# A Four-Helix Minibinder on Dihydroneopterin Aldolase: Seventeen Edits to an Interface

The target is dihydroneopterin aldolase from Hyphomicrobiales, an enzyme of folate biosynthesis; the sequence used may be one domain of it.

Target sequence: MNDVADKTMPRKGKQENAGGSAGVEAPRRDVIFVRDYVLDCEIGVYTNEKGVTQRVRISVDVEIDATDEALNDDIAHTFDYDVIINGVRDVALNGHINLTETIAEEIAAHCLAHPRAHLVKVKVEKLDKAPGSVGVEIVRQRVGS

The binder is a minibinder of 75 residues.

Starting design: MTIFDASVEGLILALEYMKDGDEDGTRREIVKAYEAAGASREDAEKAADVYVEHGKEPKKFSTAKTLRATRKALQ

In the starting model, two binder helices and a loop met the target. On helix 1, Ile3 and Phe4 packed against the target's Glu105, Ile3 also reached its Ala109, and Ile12 and Leu15 lay on its Arg142 and Ala113. In the loop before helix 4, Ser62 hydrogen-bonded to the target's Asp90. Helix 4 supplied Thr63, Ala64, Lys65, Leu67, Arg68 and Arg71, whose partners included the acidic Asp90 and Glu106.

Every pose and every verdict below is a structure prediction model's opinion of the interface, not a laboratory measurement. Each design was compared with the best design so far, which at first was the starting design.

## 1. Ile3, Ala64, Arg68 and Arg71

The edits were methionine in place of Ile3 and threonine in place of Ala64, Arg68 and Arg71. Ile3 had packed on the target's Glu105 and Ala109, and Ala64 on its His110. Arg68 had hydrogen-bonded to the backbone of Val91 and Asn94 and paired with Glu106, a salt bridge that Arg71 shared.

The combination is predicted to be strongly damaging, and the best design so far stayed as it was. The model settled on no reliable pose, so new contacts cannot be read. Losing two positive charges opposite Glu106 is a likely contributor.

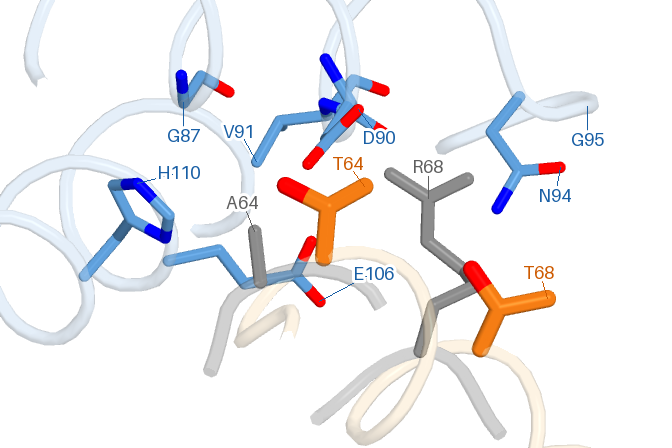
Threonine in place of Ala64 and Arg68, laid onto the earlier pose near the target's Asp90, Asn94, Glu106 and His110; old side chains are gray, new ones orange and target residues blue. Here and below, any dashes link polar atoms that lie close in one sampled model; the description keeps to bonds found in a majority of the models.

## 2. Ile3, Glu9, Arg68 and Arg71

Here leucine took the place of Ile3, aspartate of Glu9, isoleucine of Arg68 and tyrosine of Arg71. Glu9 had only grazed the target's Val143; the other three held the contacts already described, with Arg71 also lying on Thr102.

Predicted affinity decreases by a large margin, and none of the edits was kept. The new side chains had no dependable placement. Both arginines were again replaced by uncharged residues, which probably left the target's Glu106 without a charged partner.

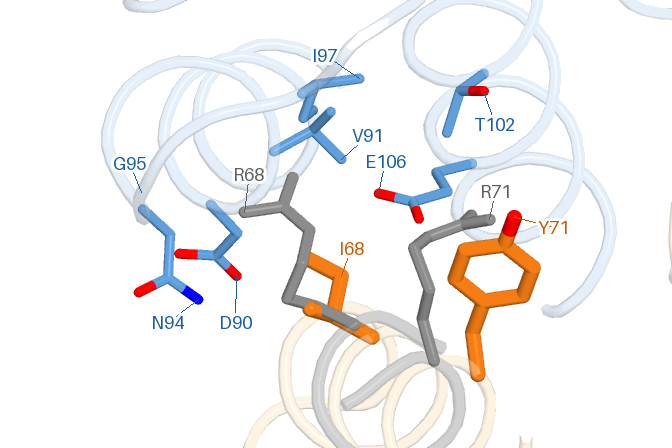
Isoleucine in place of Arg68 and tyrosine in place of Arg71, laid onto the earlier pose beside the target's Asn94, Ile97, Thr102 and Glu106.

## 3. Phe4, Ser62, Thr63 and Arg68

This design carried histidine in place of Phe4, glutamine in place of Ser62, glutamate in place of Thr63 and tyrosine in place of Arg68. Phe4 had packed on the target's Glu105, Ser62 had hydrogen-bonded to Asp90, and Thr63 had nestled against Ala109, His110 and Ala113.

It far underperforms the best design so far in silico, and the starting design was retained. No pose was firm enough to interpret. Adding an acid while removing a base likely suits an acidic surface poorly, though the four effects cannot be separated.

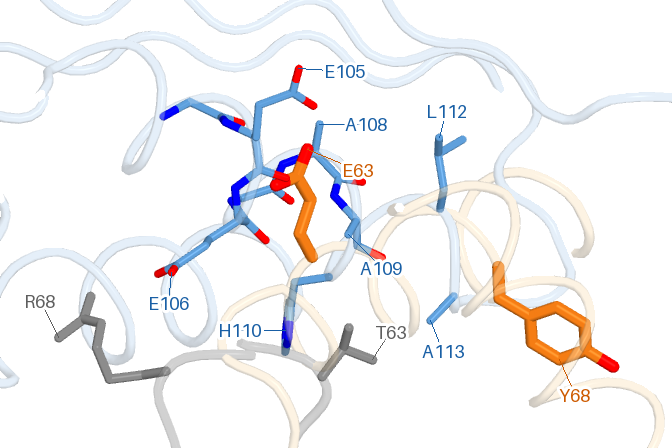
Tyrosine in place of Arg68 and glutamate in place of Thr63, laid onto the earlier pose around the target's Glu106, Ala109, His110 and Ala113.

## 4. Leu67

A single edit put phenylalanine in place of Leu67, which had packed on the target's Glu106 from helix 4.

The modelled interface deteriorates, plainly rather than drastically, so leucine stayed. The ring's position was uncertain. Phenylalanine is bulkier than leucine and may fit less easily here, but the contacts do not settle the matter.

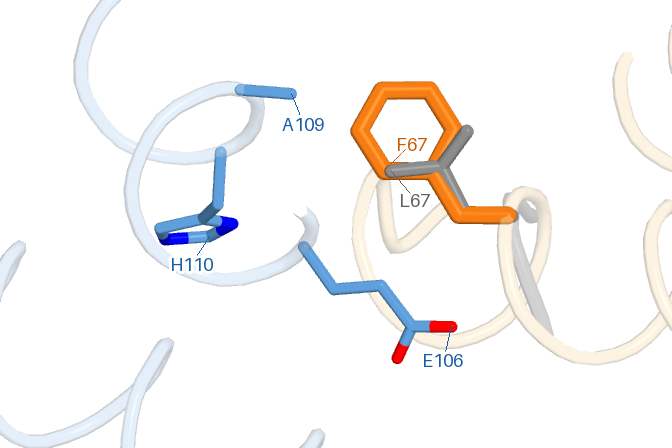
Phenylalanine in place of Leu67, near the target's Glu106, Ala109 and His110.

## 5. Phe4, Lys65, Leu67 and Arg68

Threonine replaced Phe4, arginine replaced Lys65, serine replaced Leu67 and glutamine replaced Arg68. Lys65 had formed a salt bridge with the target's Asp90; Phe4 and Leu67 had offered greasy surface to Glu105 and Glu106.

The set is predicted to be severely damaging, and the starting design remained the best. Again the model committed to no clear arrangement. Two hydrophobic side chains and one charge were lost together, a plausible reason for the fall, while arginine at 65 at least preserved its charge.

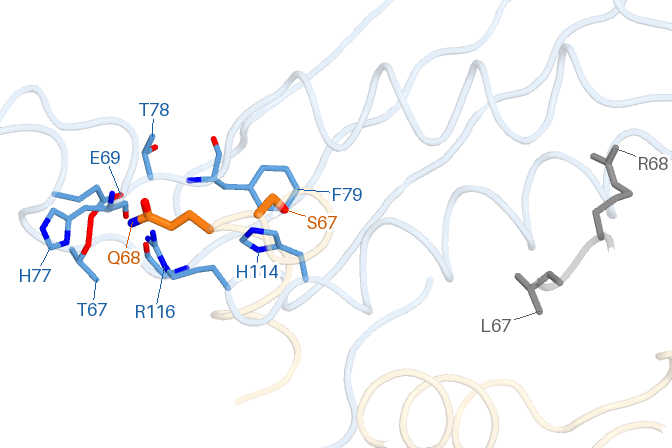
Glutamine in place of Arg68 and serine in place of Leu67, laid onto the earlier pose, with the target's Asp65, Glu69, His77 and Arg116 among the residues drawn.

## 6. Leu15, Ala64, Arg68 and Arg71

The edits were valine in place of Leu15, glycine in place of Ala64, glutamine in place of Arg68 and isoleucine in place of Arg71. Leu15 had packed on the target's Ala113 and Ala64 on its His110, while the arginines had faced Glu106.

Predicted affinity decreases sharply; nothing was carried forward. No trustworthy contacts emerged. Glutamine is polar but uncharged, so it cannot replace arginine's salt bridge, and this may explain part of the loss.

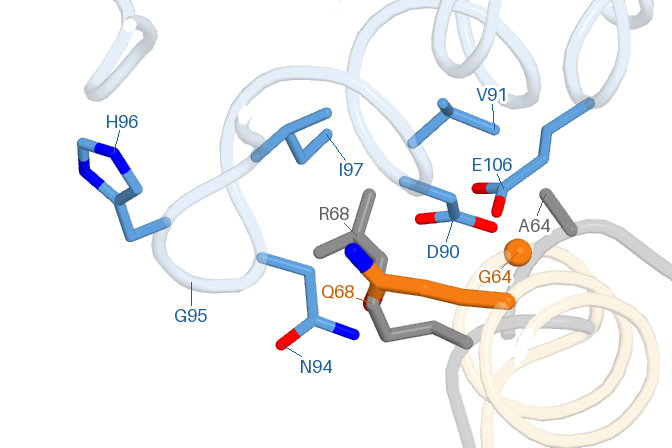
Glutamine in place of Arg68 and glycine in place of Ala64, near the target's Asp90, Val91, Asn94 and Glu106.

## 7. Ile3, Thr63, Ala64 and Lys65

Leucine in place of Ile3, valine in place of Thr63, serine in place of Ala64 and arginine in place of Lys65 made up this design. All four positions had touched the target: Ile3 at Glu105 and Ala109, Thr63 at Ala109, His110 and Ala113, Ala64 at His110, and Lys65 at Asp90.

It underperforms in silico, by a clear but not large margin, and the starting design held its place. The pose was too uncertain to show why. These were mild swaps in size or polarity, and no single one can be blamed.

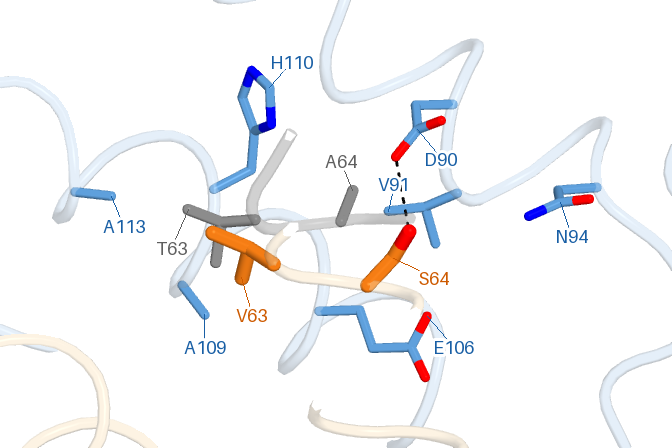
Serine in place of Ala64 and valine in place of Thr63, near the target's Asp90, Ala109, His110 and Ala113.

## 8. Thr63

Serine in place of Thr63 was the only edit. The threonine had packed on the target's Ala109, His110 and Ala113.

This small change is predicted to be highly damaging, and threonine was kept. No stable set of new contacts could be read. Serine keeps the hydroxyl but lacks threonine's methyl group, so lost packing is the likeliest cause.

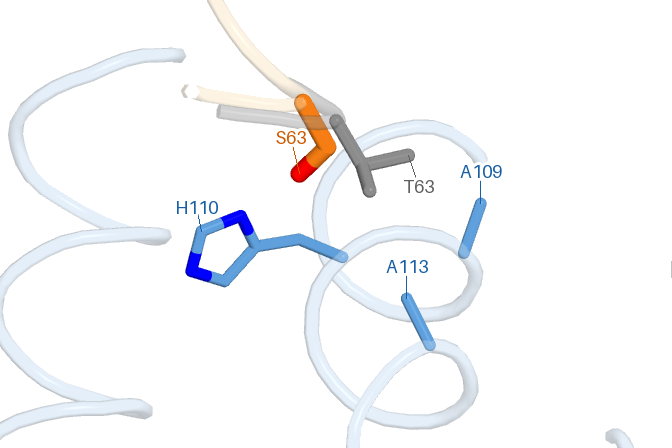
Serine in place of Thr63, laid onto the earlier pose against the target's Ala109, His110 and Ala113.

## 9. Glu57

Aspartate took the place of Glu57, a loop residue with no steady contact to the target.

The edit is predicted to be strongly advantageous, and it became part of the best design so far. Asp57 still touched nothing on the target, but the whole pose shifted. Phe4 now reached the target's Leu112, Asp5 its Val143 and Leu11 its Ala109, while Thr63 and Ala64 left His110 and Lys65 left Asp90. Aspartate keeps the charge on a shorter side chain; how that moved the binder is not explained by the contacts.

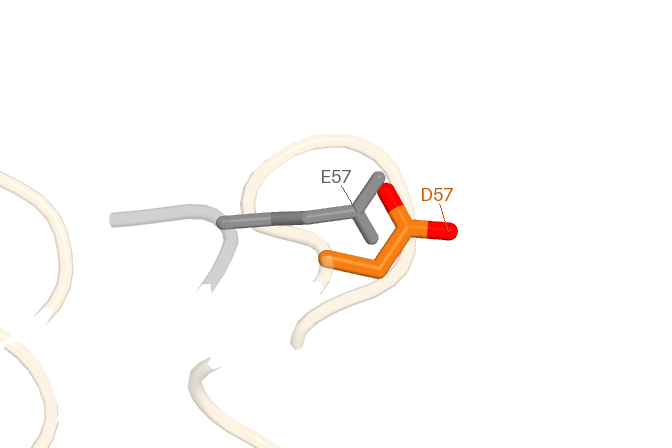
Aspartate in place of Glu57, with no target residue close enough to be drawn.

## 10. Thr70

Valine replaced Thr70, a helix 4 residue that made no steady contact with the target.

Predicted affinity decreases greatly, so the best design so far kept Thr70. The modelled pose lost its certainty. Valine exchanges a hydroxyl for a methyl group, but with no contact at stake the cause remains unexplained.

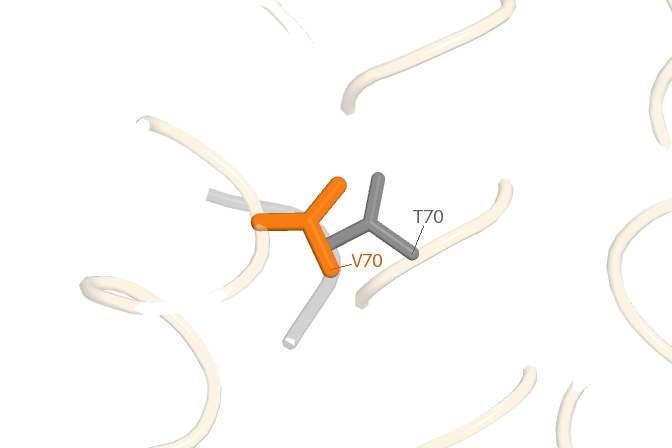
Valine in place of Thr70, with no target residue close enough to be drawn.

## 11. Leu67 after the shift

Phenylalanine in place of Leu67 was tried again, now in the shifted pose containing Asp57. Leu67 still packed on the target's Glu106.

The modelled interface deteriorates markedly, and leucine stayed. This time the ring could be placed: it packed on the target's Glu106 and Ala109, and Thr63 regained His110. More contact did not mean a better verdict; the larger aromatic ring may crowd the site, though the contacts do not show it.

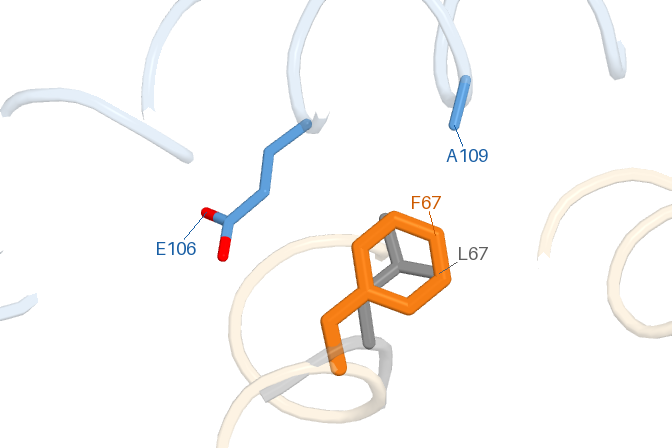
Phenylalanine in place of Leu67, packing near the target's Glu106 and Ala109.

## 12. Ile12, Asp24, Gly55 and Thr70

Lysine replaced Ile12, glutamate replaced Asp24, alanine replaced Gly55 and valine replaced Thr70. Only Ile12 had a steady contact, with the target's Ala113.

The design outperforms its predecessor in silico, and all four edits joined the best design so far. Lys12 still packed on the target's Ala113, while Thr63 gained a backbone hydrogen bond to Asp90 and packing on His110. The credit cannot be divided. Valine at 70 had been damaging alone, so its effect probably depends on its companions.

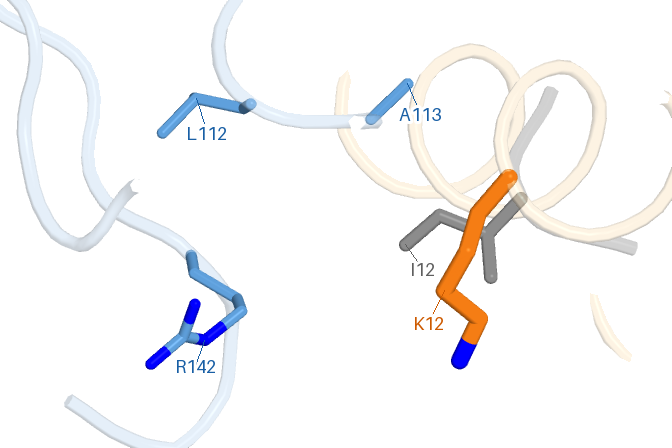
Lysine in place of Ile12, near the target's Leu112, Ala113 and Arg142.

## 13. Phe4, Val8, Leu11 and Lys12

Isoleucine in place of Phe4, threonine in place of Val8, phenylalanine in place of Leu11 and leucine in place of Lys12 reworked helix 1. Phe4 had covered the target's Glu105, Ala108, Ala109, Leu112 and Arg140; Val8 had packed on Ala109 and Leu112, Leu11 on Ala109, and Lys12 on Ala113.

Together these are predicted to be very damaging, and none was kept. The model offered no firm replacement contacts. Losing the broad aromatic face of Phe4 probably contributed, but the edits were not tested apart.

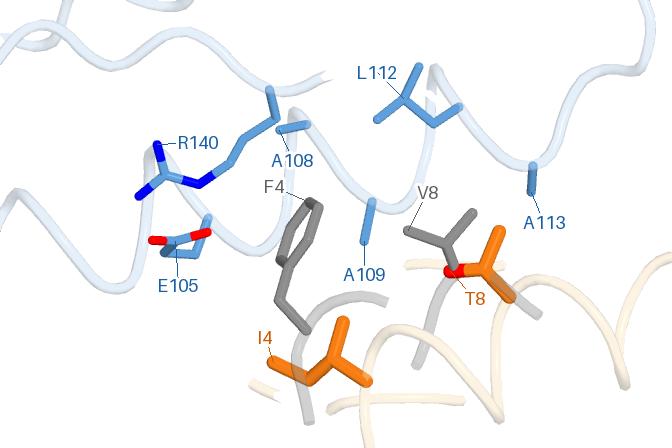
Isoleucine in place of Phe4 and threonine in place of Val8, near the target's Glu105, Ala109, Leu112 and Arg140.

## 14. Leu15, Ser62, Lys65 and Arg68

Tryptophan took the place of Leu15, histidine of Ser62, arginine of Lys65 and glycine of Arg68. Leu15 had packed on the target's Ala113, Ser62 had hydrogen-bonded to Asp90, Lys65 had brushed Asn94, and Arg68 had held Glu106 and the backbone of Val91 and Asn94.

Predicted affinity decreases heavily, leaving the best design so far unchanged. No pose could be relied on. Glycine has no side chain with which to replace any of arginine's contacts, a likely part of the problem.

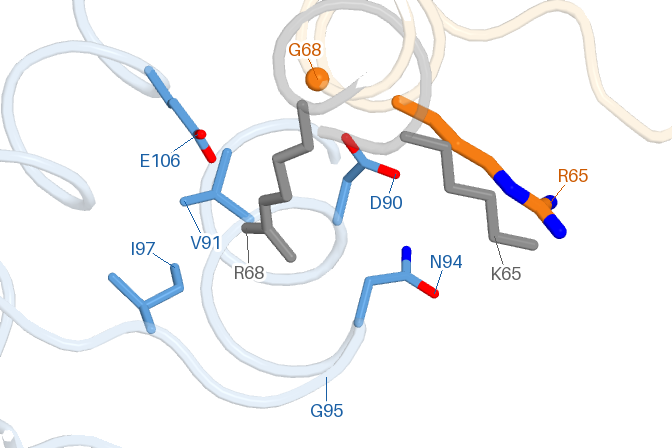
Glycine in place of Arg68 and arginine in place of Lys65, laid onto the earlier pose near the target's Asp90, Asn94 and Glu106.

## 15. Lys65

Aspartate replaced Lys65, whose contact with the target's Asn94 was slight.

The edit is predicted to be damaging, to a moderate degree, and lysine was retained. Asp65 did gain a hydrogen bond to the target's Asn94. Yet the hydrogen bonds from Ser62, Thr63 and Ala64 to Asp90 disappeared, leaving Ser62 merely packed there. Repulsion between two acids, the binder's Asp65 and the target's Asp90, is a reasonable inference.

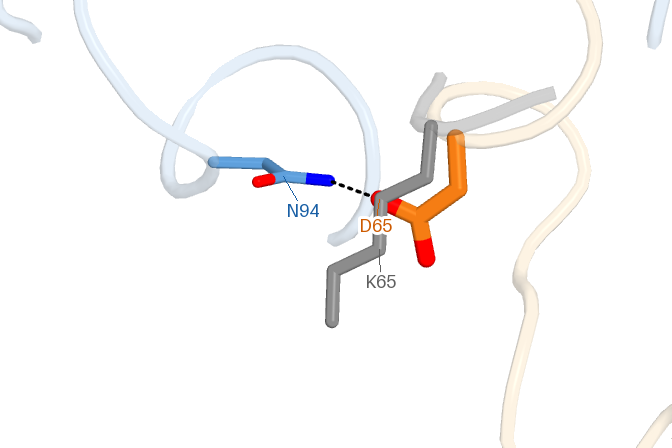
Aspartate in place of Lys65, beside the target's Asn94.

## 16. Arg68

Lysine in place of Arg68 tested the arginine that bonded to the backbone of the target's Val91 and Asn94, packed on Ile97 and paired with Glu106.

The edit is predicted to be tolerated, with essentially no change, so arginine remained in the best design so far. Lys68 itself held no steady contact, but Ser62 gained a hydrogen bond to the target's Asn94 and Ala64 packed there. The retained positive charge may help explain the tolerance.

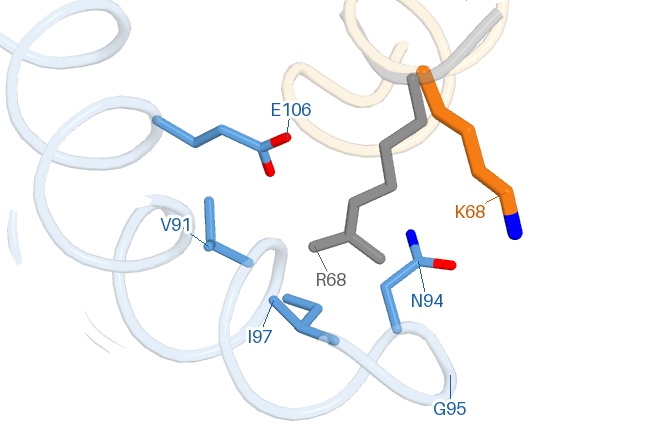
Lysine in place of Arg68, near the target's Val91, Asn94, Ile97 and Glu106.

## 17. Ser62

Histidine replaced Ser62, the loop residue hydrogen-bonded to the target's Asp90.

The modelled interface deteriorates to a clear extent, and serine was kept. His62 packed on Asp90 without the hydrogen bond. The loss of that polar contact, together with a bulkier ring, likely accounts for the result.

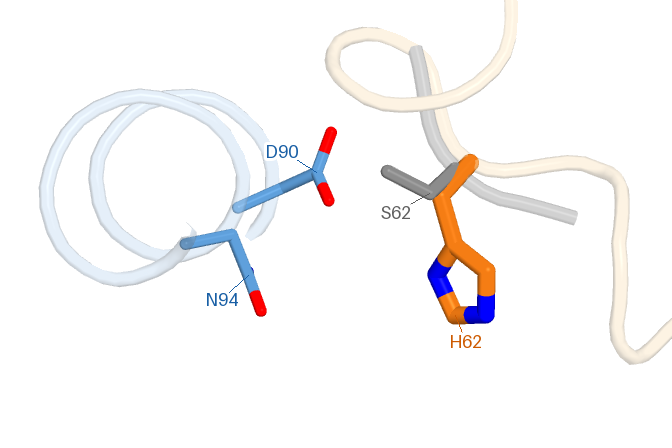
Histidine in place of Ser62, near the target's Asp90 and Asn94.

## The final design

The overall best was the design from the twelfth round, carrying Lys12, Glu24, Ala55, Asp57 and Val70. Its predicted affinity is far above that of the starting design, and its modelled interface is confident.

Final design: MTIFDASVEGLKLALEYMKDGDEEGTRREIVKAYEAAGASREDAEKAADVYVEHAKDPKKFSTAKTLRAVRKALQ

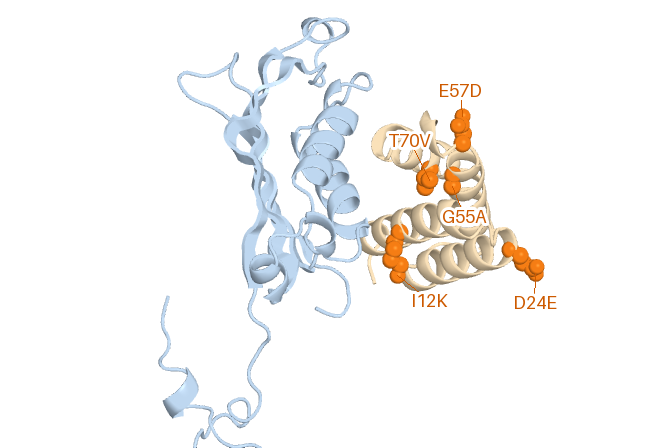
The whole final complex, with the target pale blue, the binder pale orange and the side chains that differ from the start shown as orange spheres.

## What this target wants from a binder

The predictions favor a hydrophobic helix 1 laid over the target's Ala109, Leu112 and Ala113. Phe4, Val8, Leu11 and Leu15 supply that surface, and replacing them always came with a loss, though only in groups. Lys12 can share the edge at Ala113.

Around the target's Asp90, small residues are favored: Ser62 for its hydrogen bond, Thr63 and Ala64 for close backbone approach. Histidine at 62 and serine at 63 each did harm alone. Position 65 is better basic than acidic; arginine there was never tested by itself.

Facing the target's Glu106, position 68 favors a positive charge. Lysine matched arginine, whereas every uncharged replacement sat in a losing group. Arg71 probably plays a similar part, on weaker evidence. Leucine is preferred over phenylalanine at 67 in both poses tried.

Finally, residues away from the interface deserve attention. Aspartate at 57 brought a large predicted gain without touching the target, and valine at 70 failed alone yet belonged to a winning group. What the predictions advise avoiding is acid near Asp90, lost charge near Glu106, and the assumption that more contacts mean a better binder.